User: The target is protein adenylyltransferase.

Target sequence: MNPLIVSREKKIEEFCKKWNVRELLVFGSALRADFRPESDIDIIVDFKPGSVHTLLHLAKMEEELERVFGRRIDLITRKAIEQSRNHIRKKTILSTMVPVYVA

Starting minibinder: MARELVEEAKKALEEGDKIRFIEVFIEIGKSLEAMRLLAQNFNEMEEKNPERPDMLLLARVVKKAYLQGEAEQTIKELEGELEKEKERVRRNQ

Folding the sequences together gives this model.
Amino acid sequence: MNPLIVSREKKIEEFCKKWNVRELLVFGSALRADFRPESDIDIIVDFKPGSVHTLLHLAKMEEELERVFGRRIDLITRKAIEQSRNHIRKKTILSTMVPVYVA
Amino acid sequence: MARELVEEAKKALEEGDKIRFIEVFIEIGKSLEAMRLLAQNFNEMEEKNPERPDMLLLARVVKKAYLQGEAEQTIKELEGELEKEKERVRRNQ
Repeated sequence: MNPLIVSREKKIEEFCKKWNVRELLVFGSALRADFRPESDIDIIVDFKPGSVHTLLHLAKMEEELERVFGRRIDLITRKAIEQSRNHIRKKTILSTMVPVYVA
Repeated sequence: MARELVEEAKKALEEGDKIRFIEVFIEIGKSLEAMRLLAQNFNEMEEKNPERPDMLLLARVVKKAYLQGEAEQTIKELEGELEKEKERVRRNQ
């Protein structure tokens, strides 16, 4: 697990409880040895059933995560990944993503 | 034109003109190409305007909308933010 993620476990838990997150997952370069200081951390959020969120909520969540990790975050919902027309990217993400918080 | 809208958004951001910024972003939200171009420019806009976090949050909303494929929800949320800002300006006068 990337040390940036492990060292921030308590803050990630607080974030997920605040925003009604069922599962928070990481994919992309943060899981690989080629992770670089300029690389974004790619995060997928899966909300608890019945939760309502707006795009403004997603934007605020992304900003908060950037403060938590001290680097740029690309936050996307699981729903948006599953609805993606780029089937190769969708399959790769869904088969390689790793949970970092489970409610 | 997508390019002209994004340049107008950059100008409004540099000037701190939040009402104009939101108005331009509503127009950007009507065009997938304009939304894509804005998303491509977001990091530069943030680097050049670190003192304007409230306006950058709105730019981030459009970036999220493009990545999520939710243009209609974007317009709705931006219209709500425009009304809030117009009311704030009235109260401060």

All structures and binding outcomes here are computational predictions, and none has been measured.

The first variant combines E47→Y and K63→N. The binder's E47 only grazes target R72, while its K63 forms salt bridges with target E62 and D74. Explain what the pair does to binding.

Expert: It is predicted to impair binding severely, so the starting design remains the baseline. The variant has no reliable bound arrangement. Neutral asparagine cannot replace lysine's bridges to two acidic residues, which is a plausible cause, though the tyrosine may contribute.

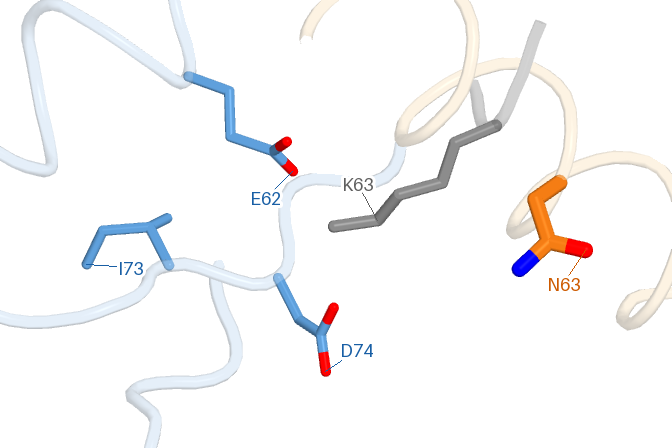
Binder K63→N near target E62, I73 and D74, with the old side chain gray, the new one orange and target residues blue. In every panel, a dashed line is a polar contact in that particular model; the discussion ignores those that don't recur across predictions.

User: Binder K64, in helix 4, rests against target A59 and E62, forms a salt bridge with E62 and hydrogen-bonds to the L75 backbone. What does K64→I do to affinity?

Expert: It raises predicted affinity greatly, and this variant becomes the baseline. Isoleucine gives up those polar bonds but packs against target L58 as well as A59 and E62. Binder K63 and Q68 gain hydrogen bonds to the backbones of target I73 and L75, respectively, and binder L67 meets target D74, although binder R60 and E70 lose some packing. The site seems to prefer a branched hydrophobic side chain, which may also help its neighbours settle.

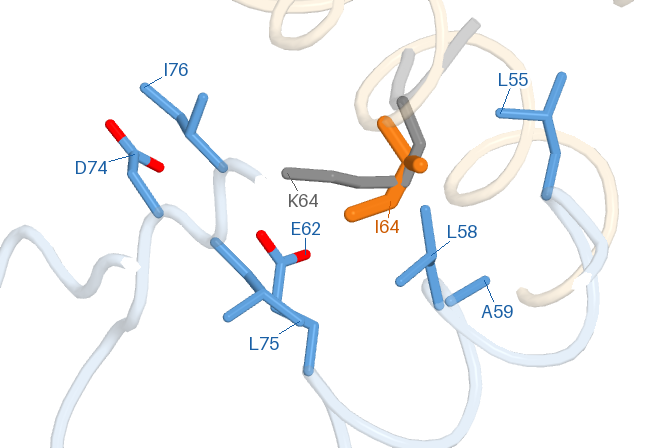
Binder K64→I among target L58, A59, E62 and L75.

User: Binder R60, also in helix 4, touches target A59 and E63, bridges to E62 and E66, and lies near the like-charged R72. Would R60→K bind better or worse than the baseline?

Expert: Much worse, by prediction. Lysine keeps both salt bridges and packs against target A59, E62 and E63, while binder Q68 loses contact with target L58. These small changes do not explain so large a drop. Arginine's longer reach and broader hydrogen-bonding group may matter.

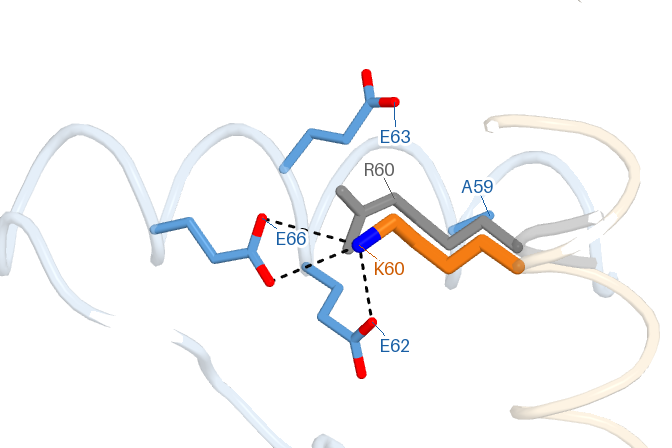
Binder R60→K beside target A59, E62, E63 and E66.

User: Binder K63 pairs with target E62 and D74 and bonds to the I73 backbone, while binder Q73, in helix 5, touches target L55. Does K63→L with Q73→E leave binding unchanged?

Expert: No, predicted binding falls sharply, and no dependable pose emerges. Leucine can make none of lysine's polar bonds, and glutamate puts a charge beside a hydrophobic residue. Either could hurt, although both variants lacking K63 fare badly.

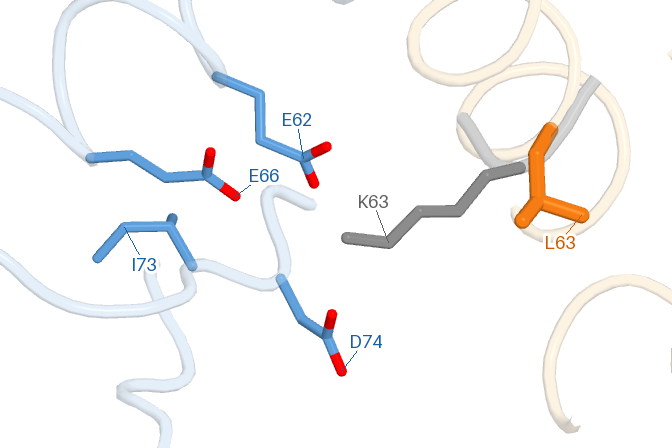
Binder K63→L, overlaid on the baseline pose, near target E62, I73 and D74.

User: Next come R60→G and I64→V. Binder R60 bridges to target E62 and E66, and binder I64 sits against target L58, A59 and E62. Does the binder attach better afterwards?

Expert: No, it is expected to attach far less well. Valine keeps isoleucine's partners, whereas glycine loses the salt bridges and scarcely reaches target A59. Glycine also tends to destabilize helices, making it the likelier cause, though this pair does not isolate it.

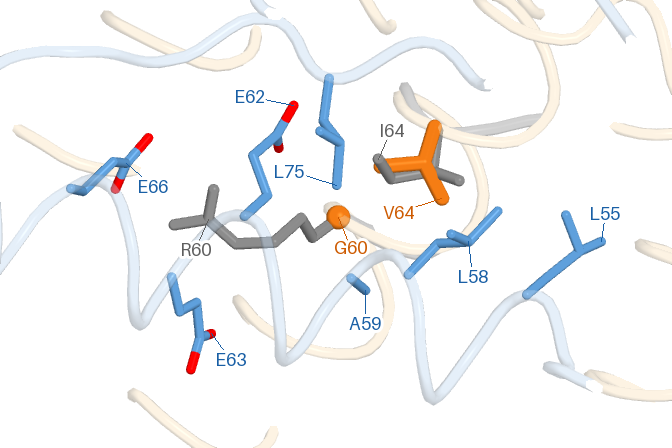
Binder R60→G and I64→V with target L58, A59, E62, E63 and E66.

User: Binder N43, in helix 3, lies against R72 in a target loop. Explain how N43→E affects binding.

Expert: It leaves predicted binding about the same, so the baseline keeps N43. Glutamate maintains the contact and adds a salt bridge to target R72. The cost of stripping water from the charges may cancel their attraction.

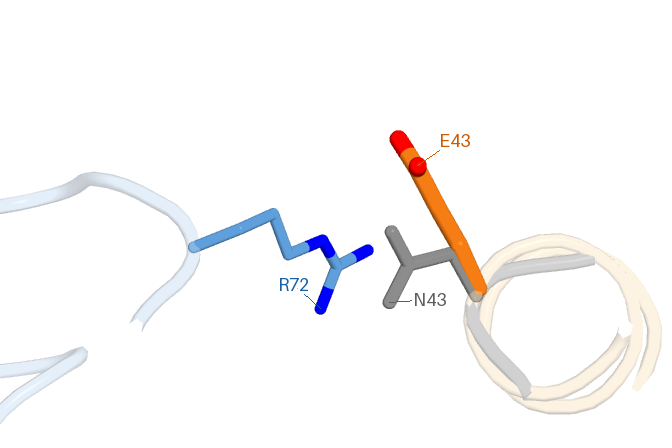
Binder N43→E next to target R72.

User: Binder Q68, in helix 4, touches target L58, I76 and A80, and hydrogen-bonds to the L75 and T77 backbones and the T77 side chain. What does Q68→L do to affinity?

Expert: It lowers computed affinity steeply, leaving no trustworthy pose. Leucine is similar in size but has no amide, so the likely problem is the loss of hydrogen bonds along the target's strand.

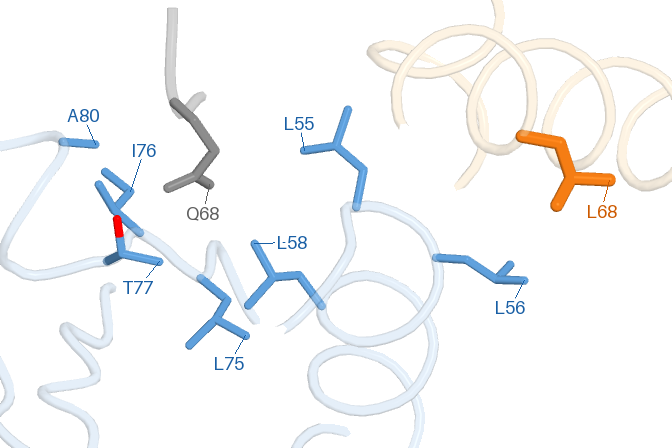
Binder Q68→L, overlaid on the baseline pose, near target L75, I76, T77 and A80.

User: Binder R60 faces the target's glutamates, and binder A65, on the same helix, touches target L55. Would R60→P with A65→R bind better or worse?

Expert: Far worse in the prediction, with no convincing placement on the target. Proline removes the salt bridges and probably distorts helix 4, while arginine brings bulk and charge to a small hydrophobic contact. Their effects cannot be separated here.

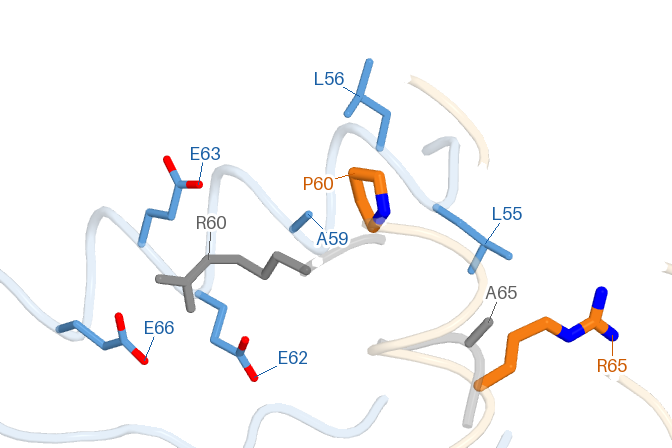
Binder R60→P and A65→R with target L55, A59, E62 and E66.

User: Binder E46, in helix 3, pairs with target R72 but sits near the like-charged E66. Binder R60 pairs with target E62 and E66. Does E46→Y with R60→Y leave binding unchanged?

Expert: No, modelled binding drops a long way, and the pose is uncertain. Tyrosines cannot form the salt bridges at either position, and their rings may fit poorly on this charged surface. Neither substitution can be blamed alone.

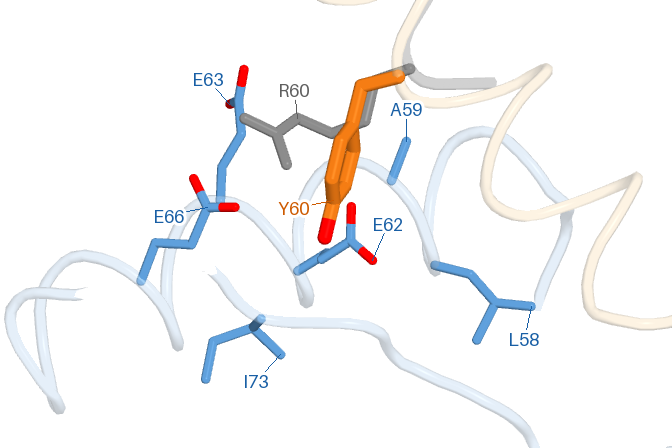
Binder R60→Y, overlaid on the baseline pose, near target A59, E62, E63 and E66.

User: Now R60→K comes with V61→F. Binder R60 meets the acidic patch, and its neighbour V61 touches target L55 and L56. Does this variant attach better?

Expert: No, it is predicted to attach much less well. Lysine bridges to target E62, E63 and E66, and phenylalanine still touches both leucines. However, target L55 loses its contact with binder Q73 and its backbone hydrogen bond with binder E77. The ring may crowd helix 5, but R60→K is already very costly alone, so phenylalanine's share is unclear.

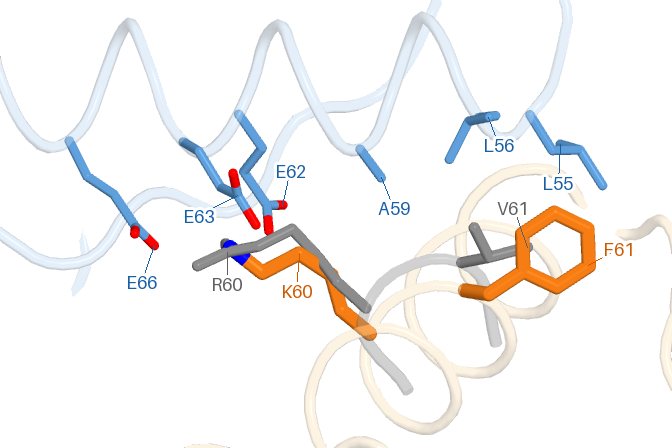
Binder R60→K and V61→F with target L55, L56, E62, E63 and E66.

User: Binder V61 contacts target L55 and L56, and binder Q68 bonds to target L75 and T77 while touching L58, I76 and A80. Explain what V61→A with Q68→N does to binding.

Expert: It enhances predicted binding, and both substitutions join K64→I in the baseline. Asparagine no longer touches target L58 but keeps the hydrogen bonds and the other packing. Alanine touches target L55, and binder E81 now reaches target L56. Shorter side chains may let the surfaces fit more closely while preserving the amide, though neither substitution can take the credit alone.

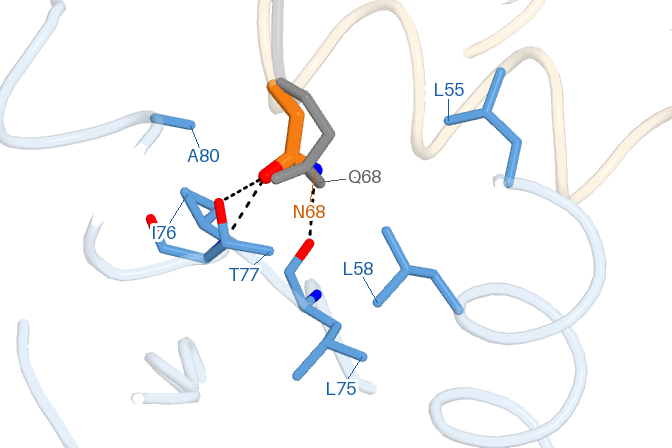
Binder Q68→N beside target L58, L75, I76, T77 and A80.

User: In this baseline, binder N43 touches and hydrogen-bonds to target R72, and binder Q73 leans on target L55. What does N43→D with Q73→Y do to affinity?

Expert: It lowers predicted affinity, so neither is kept. Aspartate trades the hydrogen bond for a salt bridge, tyrosine stays against target L55, and binder K63 loses its bond to the backbone of target I73. That loss may reflect a shift in fit, which either substitution could cause.

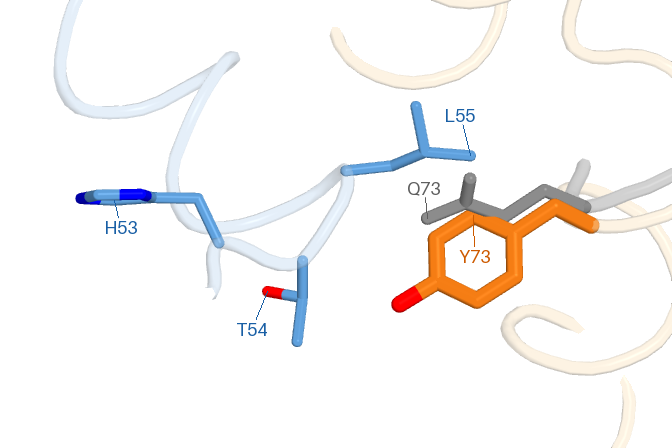
Binder Q73→Y near target H53, T54 and L55.

User: Binder E23, in helix 2, makes no consistent contact with the target. Would E23→K bind better or worse?

Expert: Neither, as computed binding is about the same, and the baseline stands. Lysine finds no lasting partner either, so this position is probably too remote for a charge reversal to matter.

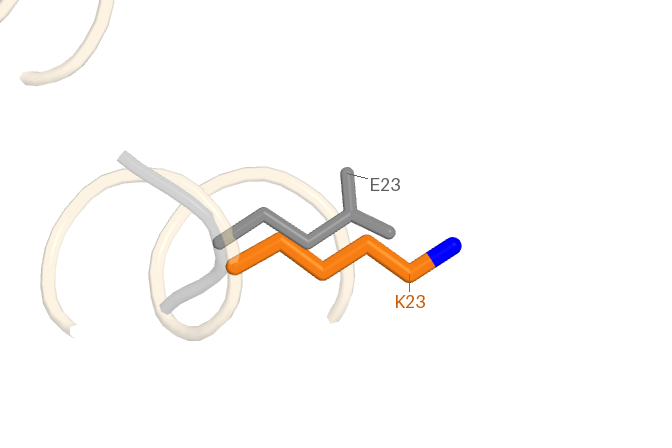
Binder E23→K, with no target residue close enough to draw.

User: Binder T74, in helix 5, only brushes target L55. Does T74→I leave binding unchanged?

Expert: No, predicted binding goes up, and T74→I enters the baseline. Isoleucine packs against target L55, as does binder E70, although binder A61 loses that contact and binder L57 loses target L56. Replacing a hydroxyl with more hydrocarbon probably gives L55 a better hydrophobic partner.

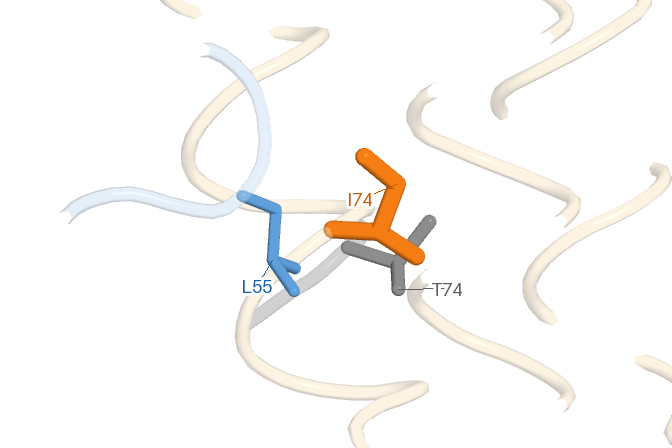
Binder T74→I beside target L55.

User: Binder N43 hydrogen-bonds to target R72, and binder I64 contacts target L58, A59 and E62. After N43→D with I64→V, does the binder attach better?

Expert: No, it is expected to attach about as before, so the baseline holds. Aspartate forms a salt bridge with target R72, and valine keeps target L58 and E62 but loses A59. Unless their effects cancel, both seem tolerated. That points toward R60→G and Q73→Y as the costlier members of the earlier pairs, although those baselines differ.

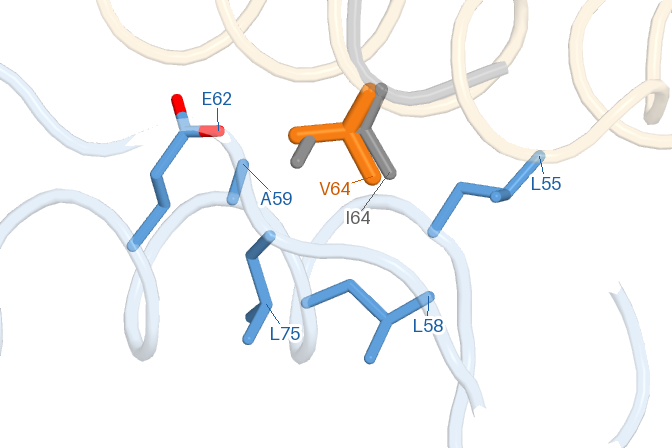
Binder I64→V among target L58, A59 and E62.

User: Binder R60 now rests against target A59, E62 and E63 and bridges to E62 and E66. Explain what R60→E does to binding.

Expert: It impairs predicted binding, so arginine stays. Glutamate keeps the packing, and binder A61 regains target L55, but a negative charge now faces target E62, E63 and E66. Repulsion probably contributes. Charge cannot be the whole explanation, since lysine causes a larger drop on an earlier baseline.

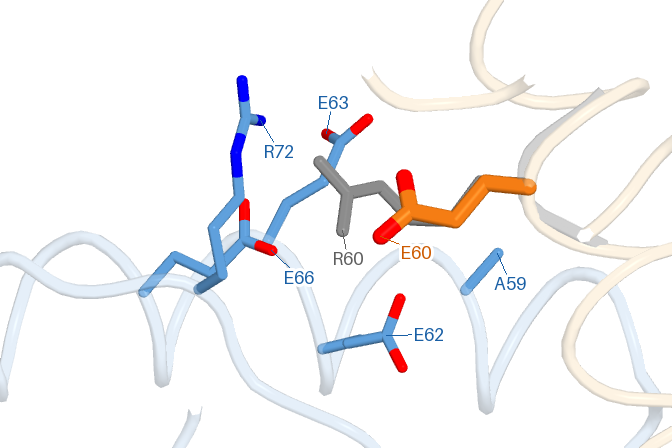
Binder R60→E near target E62, E63, E66 and R72.

User: Which design ranks best overall?

Expert: The one carrying V61→A, K64→I, Q68→N and T74→I. It is predicted to bind far better than the start, with a confidently modelled interface.

Final sequence: MARELVEEAKKALEEGDKIRFIEVFIEIGKSLEAMRLLAQNFNEMEEKNPERPDMLLLARAVKIAYLNGEAEQIIKELEGELEKEKERVRRNQ

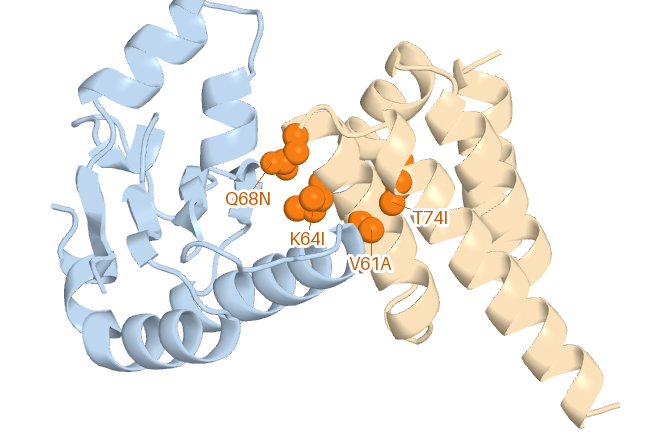
The final complex, with the target pale blue, the binder pale orange and side chains that differ from the start as orange spheres.

User: What does this target want from a binder?

Expert: The predictions favor hydrophobic packing against the target helix bearing L55, L56, L58 and A59. Binder position 64 suits isoleucine, with valine apparently tolerated, and position 74 suits isoleucine against target L55. The best design has small alanines at binder positions 61 and 65, though neither is tested alone.

Around that patch, they favor specific polar partners. Binder position 60 prefers arginine facing target E62 and E66, and even lysine is a poor replacement. Binder position 68 suits an amide that bonds to target L75 and T77, with asparagine doing best alongside binder A61. Lysine at binder position 63 appears important for target E62 and D74, although that evidence comes from paired substitutions.

The predictions argue against replacing these polar anchors with hydrophobic residues or pointing an acid at the target's glutamates, and probably against glycine or proline within helix 4. An extra salt bridge to target R72 or a charge reversal away from the interface brings no predicted gain.